The target is regulator of ribonuclease activity B, represented by this sequence: MKDQILLAQQDTQTIIEELLDDGSDPHALYLIEHHISSENFDNLEKVAVEAYKLGYEATDPDEDVDDAGNVVIGFDIVSEVPLDAELINAQIAQIITLTEQFGVNYDGWGTYYEDGSDELYDENQETETIH

Its binding site combined the edge of a β-sheet, an adjacent helix and nearby loops, all rich in acidic residues. The starting design was an 88-residue minibinder: SREEREFEEYLEELSDEQLERLLRRLIRALRRYLETGIPVLPIPPRGRRYEPDREYIYAPPPGRRPPSIEEFIAQIRMVLAEIRRRRQ

Binder residues 55 to 59 paired, backbone to backbone, with the target's Trp109, Thr111 and Tyr113, while binder arginines met the surrounding aspartates. All structures and outcomes here reflect a computational prediction of the interface, not an experiment. Each candidate was built on the working design, the best so far, and its mutations were kept only if it improved on that design.

## Candidate 1: R2Y/E6M

In the binder's first helix, Arg2 grazed target Val65 and Glu6 had no stable contact. In simulations, the variant was predicted to bind about as favorably as the starting design. Tyr2 settled against target Val65 and binder Arg25 gained contacts with target Asp22 and Tyr113, without net benefit.

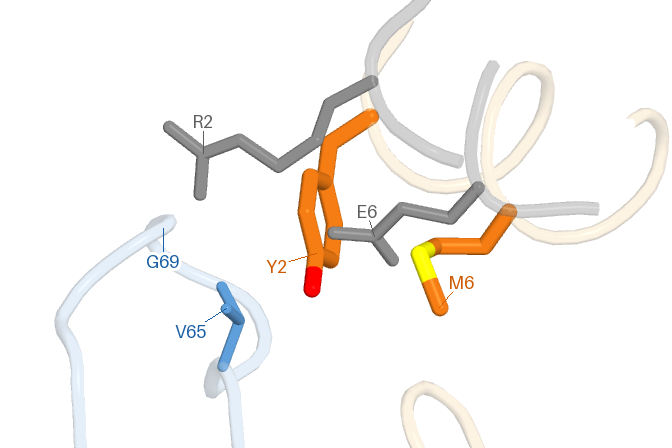
R2Y/E6M near target Val65 and Gly69, with old side chains gray, new ones orange and target residues blue. In every panel, a dashed line is a polar contact in that particular model; some don't hold up in repeat predictions, and the text doesn't count them.

## Candidate 2: R54Q/I83Q

Binder loop residue Arg54 lay against target Tyr112, while Ile83, in the third helix, had no steady partner. Binding was predicted to persist essentially unchanged. Gln54 still met Tyr112, suggesting that this packing did not require arginine.

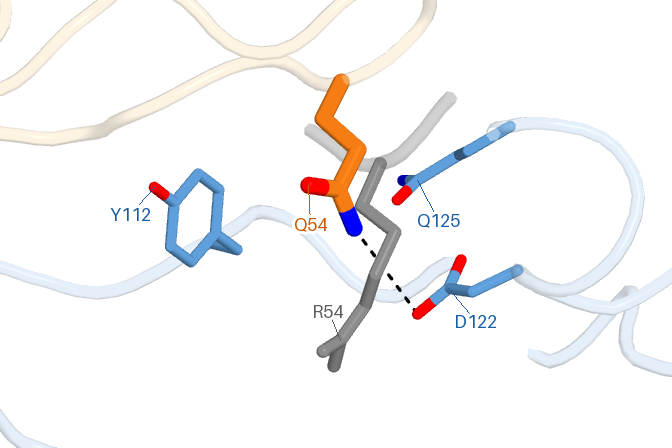
R54Q with target Tyr112, Asp122 and Gln125.

## Candidate 3: R87K

Arg87, in the binder's third helix, made no lasting target contact. The modelled complex was about as tight as before. Lys87 also stayed unengaged, and new contacts at binder Arg48 brought no evident advantage.

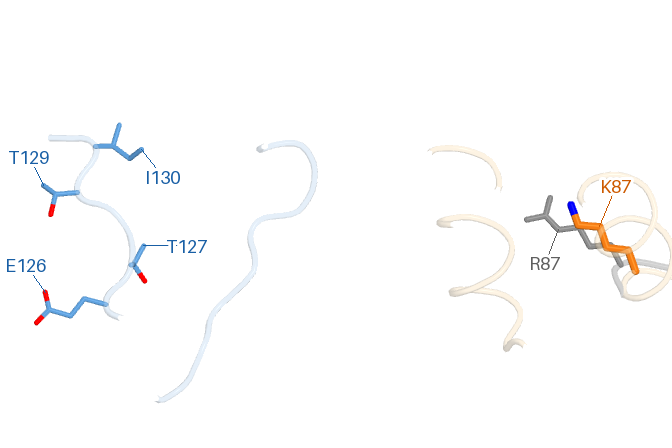
R87K with target Glu126, Thr127, Thr129 and Ile130.

## Candidate 4: R87N

This mutation removed the charge of the same unengaged binder arginine. The predicted outcome was no real change. Asn87 found no partner either, so the position probably contributed little.

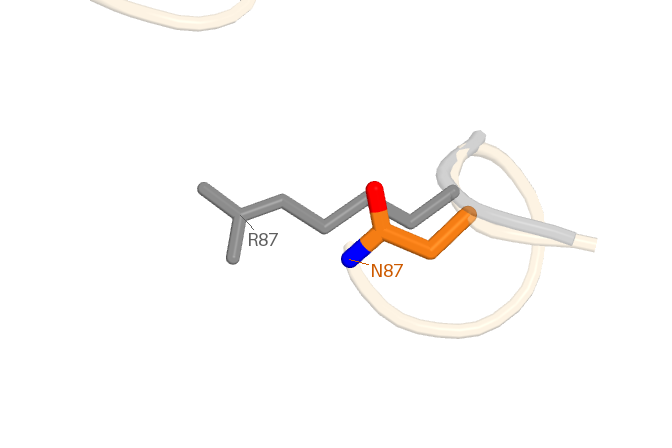
R87N, with the old binder overlaid on the new pose and no target residue close enough to draw.

## Candidate 5: Y58W

On the binder's strand, Tyr58 touched target His35 and Gly108 and hydrogen-bonded to the Asp107 backbone. The variant was predicted to bind more favorably and became the working design. Trp58 kept only the hydrogen bond, and binder Arg64 lost its salt bridge to target Asp67. However, binder Gly47 gained a hydrogen bond to target Asp64, and Arg48 reached target Ile36 and Gly74, so the benefit may have come through that loop.

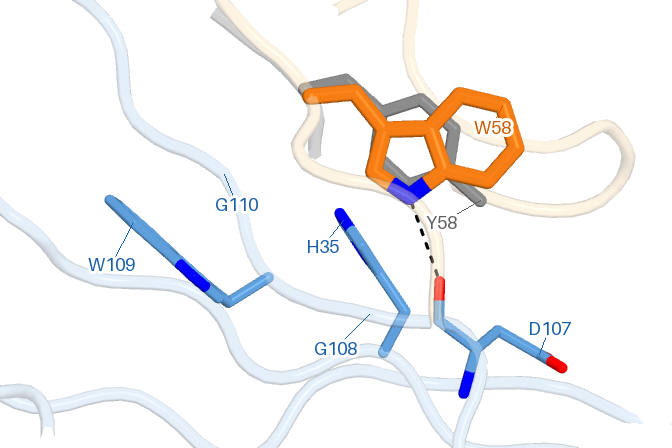
Y58W with target His35 and Asp107 through Gly110.

## Candidate 6: R54H

Binder Arg54 now formed a salt bridge with target Glu114 besides touching Tyr112. With histidine, binding was expected to weaken. His54 retained the packing, but the bridge disappeared, as did hydrogen bonds from binder Gly47 and Arg48. A shorter, mostly neutral side chain probably could not hold the glutamate.

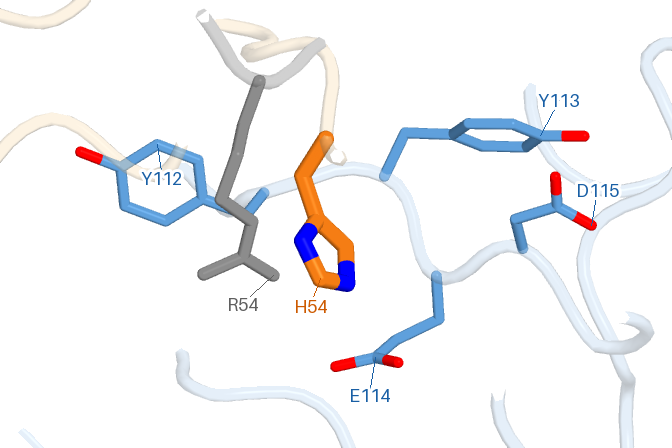
R54H with target Tyr112 through Asp115.

## Candidate 7: A59V

Binder strand residue Ala59 rested against target Trp109 and paired with its backbone. The modelled complex was about as tight as the working design's. Valine preserved both interactions, so the extra bulk was apparently tolerated but unrewarded.

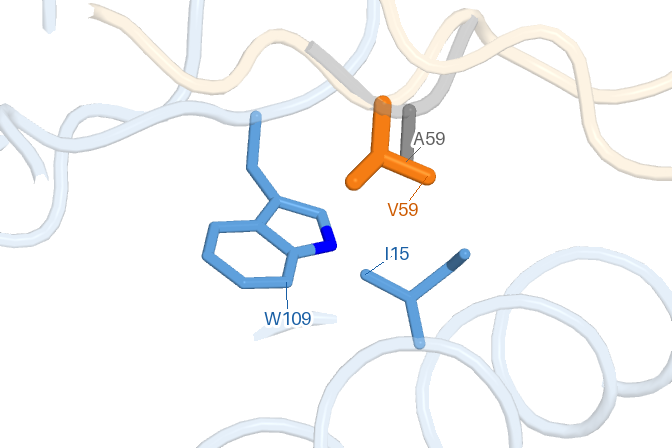
A59V with target Ile15 and Trp109.

## Candidate 8: W58L

Binder Trp58 hydrogen-bonded to the backbone of target Asp107. The predicted outcome of substituting leucine was a loss. Leu58 only skimmed the target's sheet, the pose shifted, and binder Pro45, Gly47 and Arg48 lost contacts. The position seemed to favor an aromatic side chain able to donate a hydrogen bond.

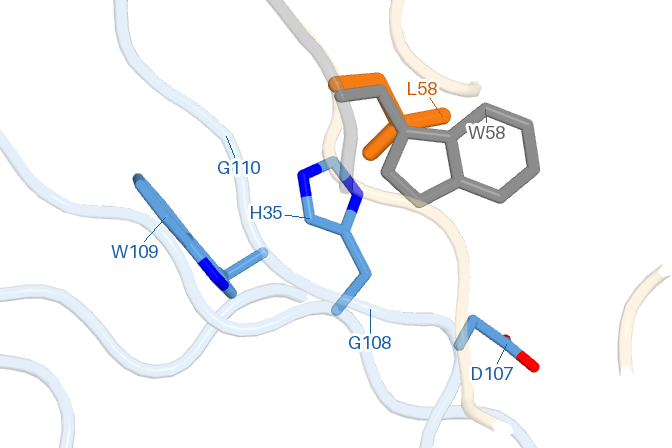
W58L with target His35 and Asp107 through Gly110.

## Candidate 9: R46A

Arg46, in a binder loop, formed a salt bridge with target Asp64. In simulations, the variant was predicted to bind about as well as the working design. Ala46 hardly reached Asp64, suggesting that this bridge was dispensable.

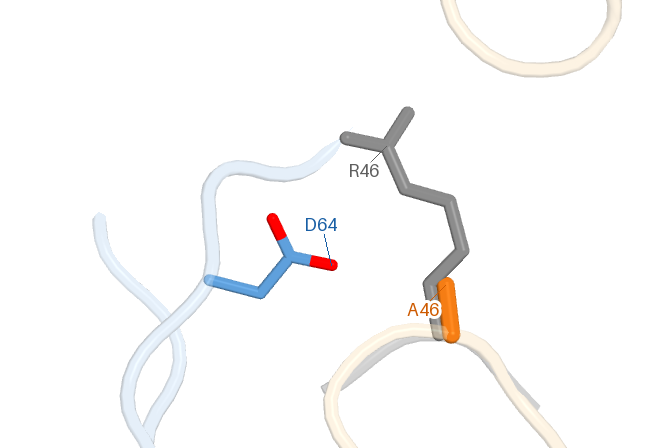
R46A with target Asp64.

## Candidate 10: R54Y

Tyrosine replaced binder Arg54, the partner of target Tyr112 and Glu114. Binding was predicted to weaken. Like histidine, Tyr54 kept the packing but lost the salt bridge, a likely cause. Glutamine may have escaped this penalty because it was tried before that bridge appeared.

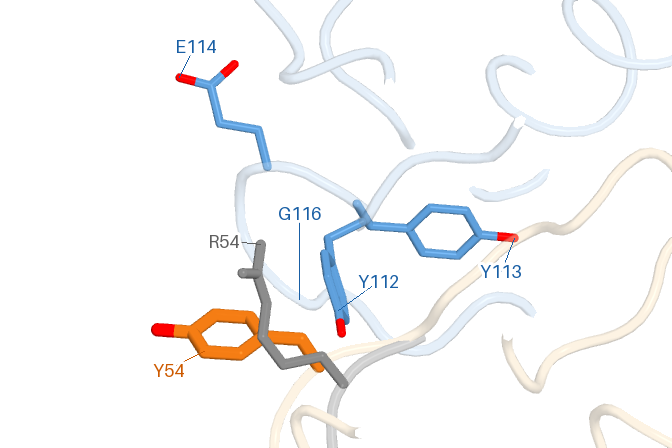
R54Y with target Tyr112, Tyr113, Glu114 and Gly116.

## Candidate 11: R54Y/Y56I

The same loop mutation was combined with one at binder strand residue Tyr56, which hydrogen-bonded to target Glu33 and His35 and lay across Gly110, Thr111 and Tyr112. The complex was predicted to be far less tight. The binder could not be placed reliably, leaving no contacts to interpret. Since R54Y alone cost less, Y56I probably added to the damage.

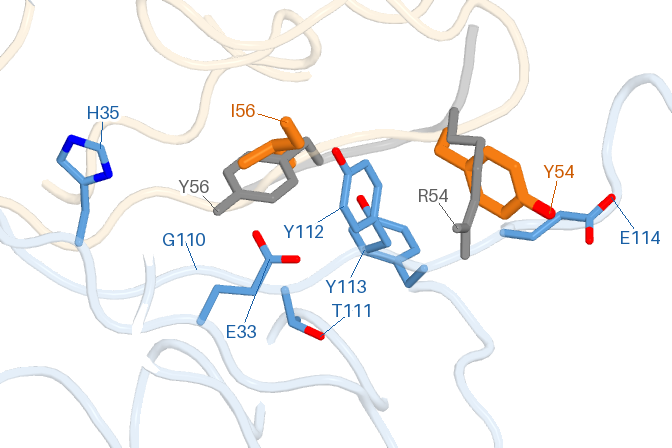
R54Y/Y56I with target Glu33, His35 and Gly110 through Glu114.

## Candidate 12: Y56F

This mutation removed only the hydroxyl through which binder Tyr56 bonded to target Glu33 and His35. The computed outcome was a large loss. Again no trustworthy pose emerged, although the ring remained, implying that those hydrogen bonds anchored the interface.

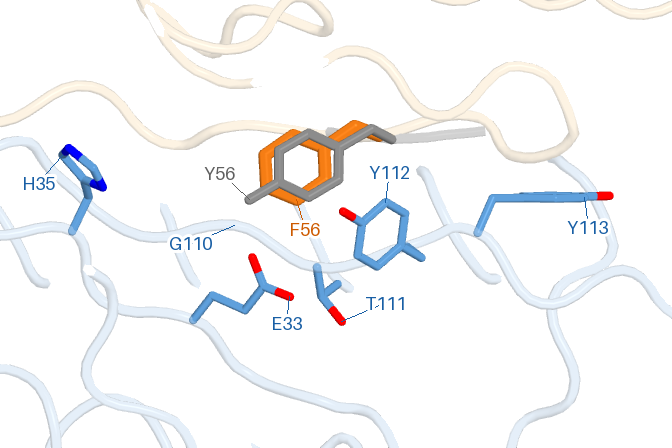
Y56F with target Glu33, His35 and Gly110 through Tyr113.

## Candidate 13: P61G

Just beyond the binder's strand, Pro61 sat against target Tyr106, Asp107 and Gly108. The variant was predicted to bind more favorably than the working design, and P61G was carried forward. Gly61 made a backbone hydrogen bond with target Asp107, while binder Trp58 and Arg64 gained packing against target His35 and Asp107, respectively. Glycine has the amide hydrogen and flexibility that proline lacks, which plausibly extended the strand pairing.

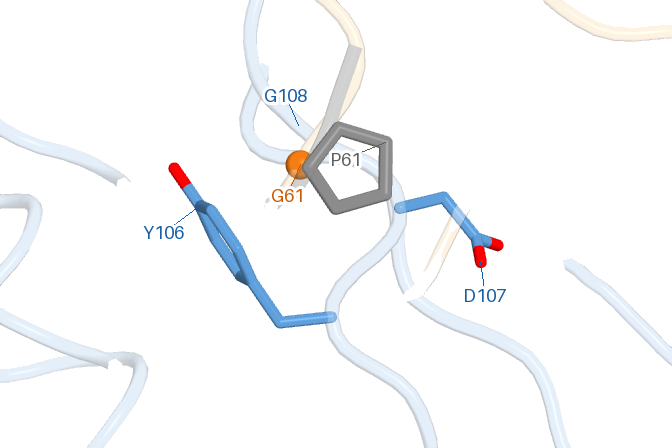
P61G with target Tyr106, Asp107 and Gly108.

## Candidate 14: R21E

Arg21, in the binder's second helix, formed a salt bridge with target Asp115. Reversing its charge was predicted to weaken binding. Glu21 held no steady contact, probably because this acidic region repelled it.

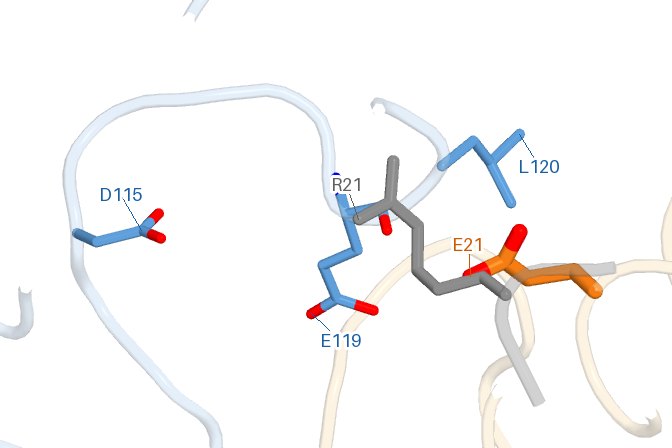
R21E with target Asp115, Glu119 and Leu120.

## Candidate 15: E55Q

Binder loop residue Glu55 paired with the backbone of target Tyr113 and lay close to Asp115. The modelled complex was tighter, making this the working design. Gln55 retained the backbone bond and added hydrogen bonds to target Asp115 and Ser117. The neutral amide likely relieved repulsion between two carboxylates.

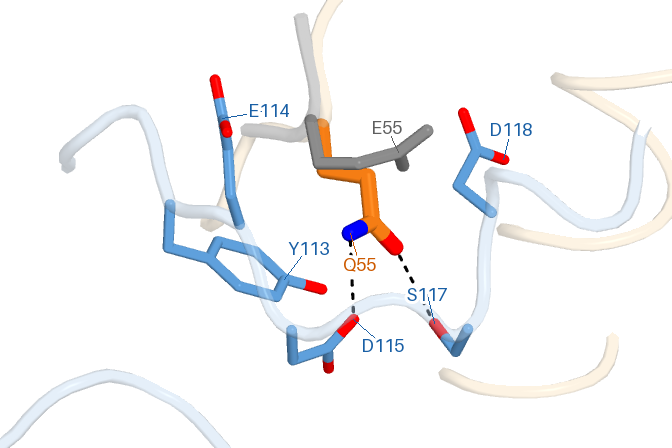
E55Q with target Tyr113, Glu114, Asp115, Ser117 and Asp118.

## Candidate 16: R21T

By now, binder Arg21 only brushed target Asp118. The predicted outcome of threonine there was a loss. Thr21 made similarly faint contact, so direct interactions did not explain the result.

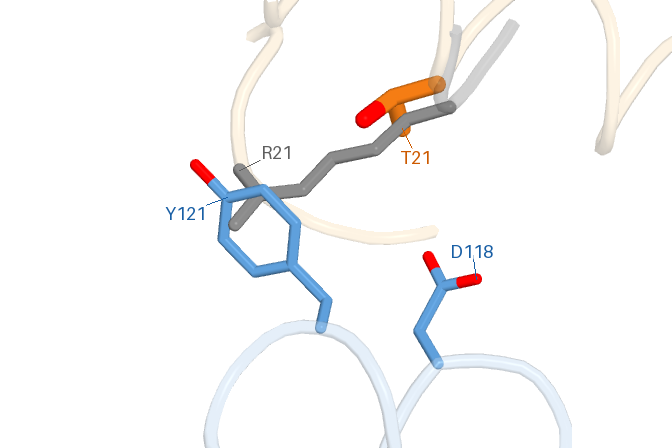
R21T with target Asp118 and Tyr121.

## Candidate 17: Y50M

Binder loop residue Tyr50 leaned on target Tyr112. In simulations, the variant was predicted to bind far less favorably than the working design. Met50 scarcely reached Tyr112, and binder Arg28 and Arg48 lost contacts, although new salt bridges formed. The ring may have braced the loop against the target.

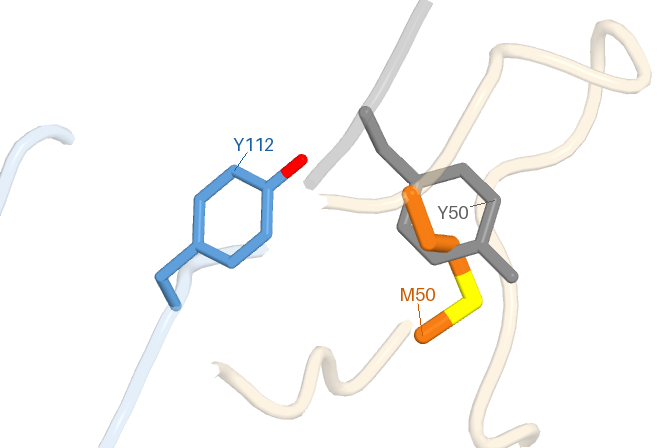
Y50M with target Tyr112.

## Candidate 18: R21I

Isoleucine replaced binder Arg21, still in marginal contact with target Asp118. Binding was expected to weaken. Ile21 left the contacts essentially unaltered. All three replacements here removed a positive charge, so longer-range attraction to the acidic target may have mattered.

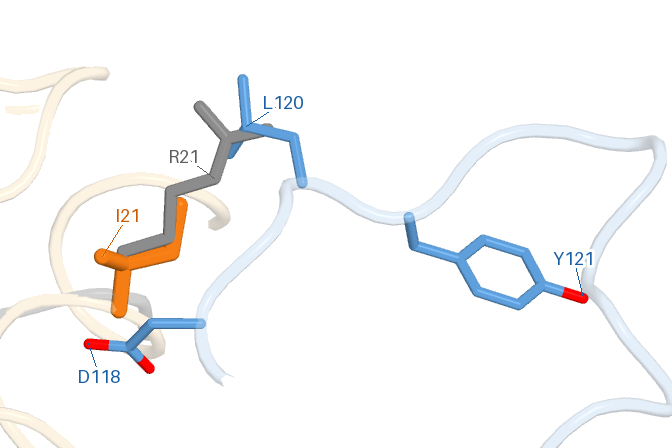
R21I with target Asp118, Leu120 and Tyr121.

## Candidate 19: I38S/W58Y

Binder loop residue Ile38 touched Asp11, Thr14 and Ile15 on the target's helix, while binder Trp58 met target His35 and the Asp107 backbone. The complex was predicted to be tighter, and both mutations were kept. Ser38 merely grazed Thr14, whereas the restored Tyr58 held the hydrogen bond and packed against target His35, Gly108 and Trp109. The pose shifted, with binder Arg25 trading target Asp118 for Asp22. This reseating may have helped, but neither mutation could be credited alone.

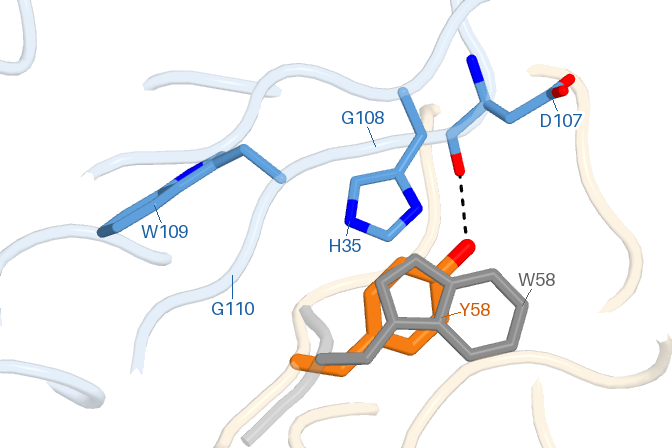
W58Y with target His35 and Asp107 through Gly110.

## The final design and the target's preferences

Candidate 19 was the best overall, with this sequence: SREEREFEEYLEELSDEQLERLLRRLIRALRRYLETGSPVLPIPPRGRRYEPDRQYIYAPGPGRRPPSIEEFIAQIRMVLAEIRRRRQ

It differed from the start by I38S/E55Q/P61G and was predicted to bind far more favorably, with a confidently modelled interface.

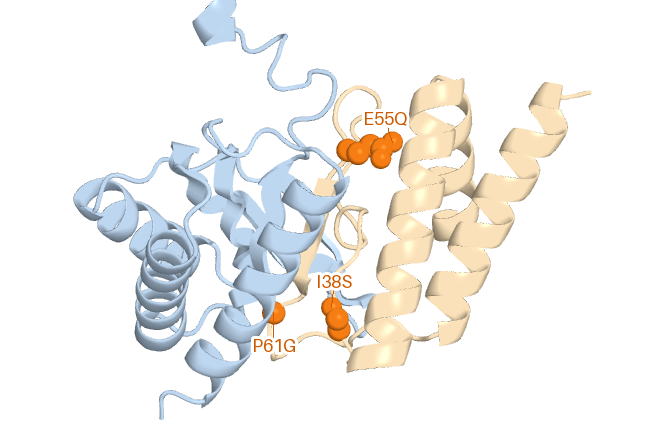
The final complex, with the target pale blue, the binder pale orange and side chains that differ from the start as orange spheres.

The predictions favored a binder that paired its backbone along the target from Asp107 to Tyr113. On the binder, they called for tyrosine at 56, bonding to target Glu33 and His35, and an aromatic hydrogen-bond donor at 58, where the choice between tyrosine and tryptophan may depend on context. They also favored glycine over proline at 61, neutral glutamine at 55 and tyrosine at 50. Serine at 38 was supported only alongside Tyr58.

Around this core, the acidic target appeared to reward arginine at binder positions 21 and 54, while positions 2, 6, 46, 59, 83 and 87 tolerated the substitutions tried. The predictions argued against removing the binder's Tyr56 hydroxyl, replacing its rings at 50 or 58 with aliphatic side chains, or placing negative charge near target Asp115.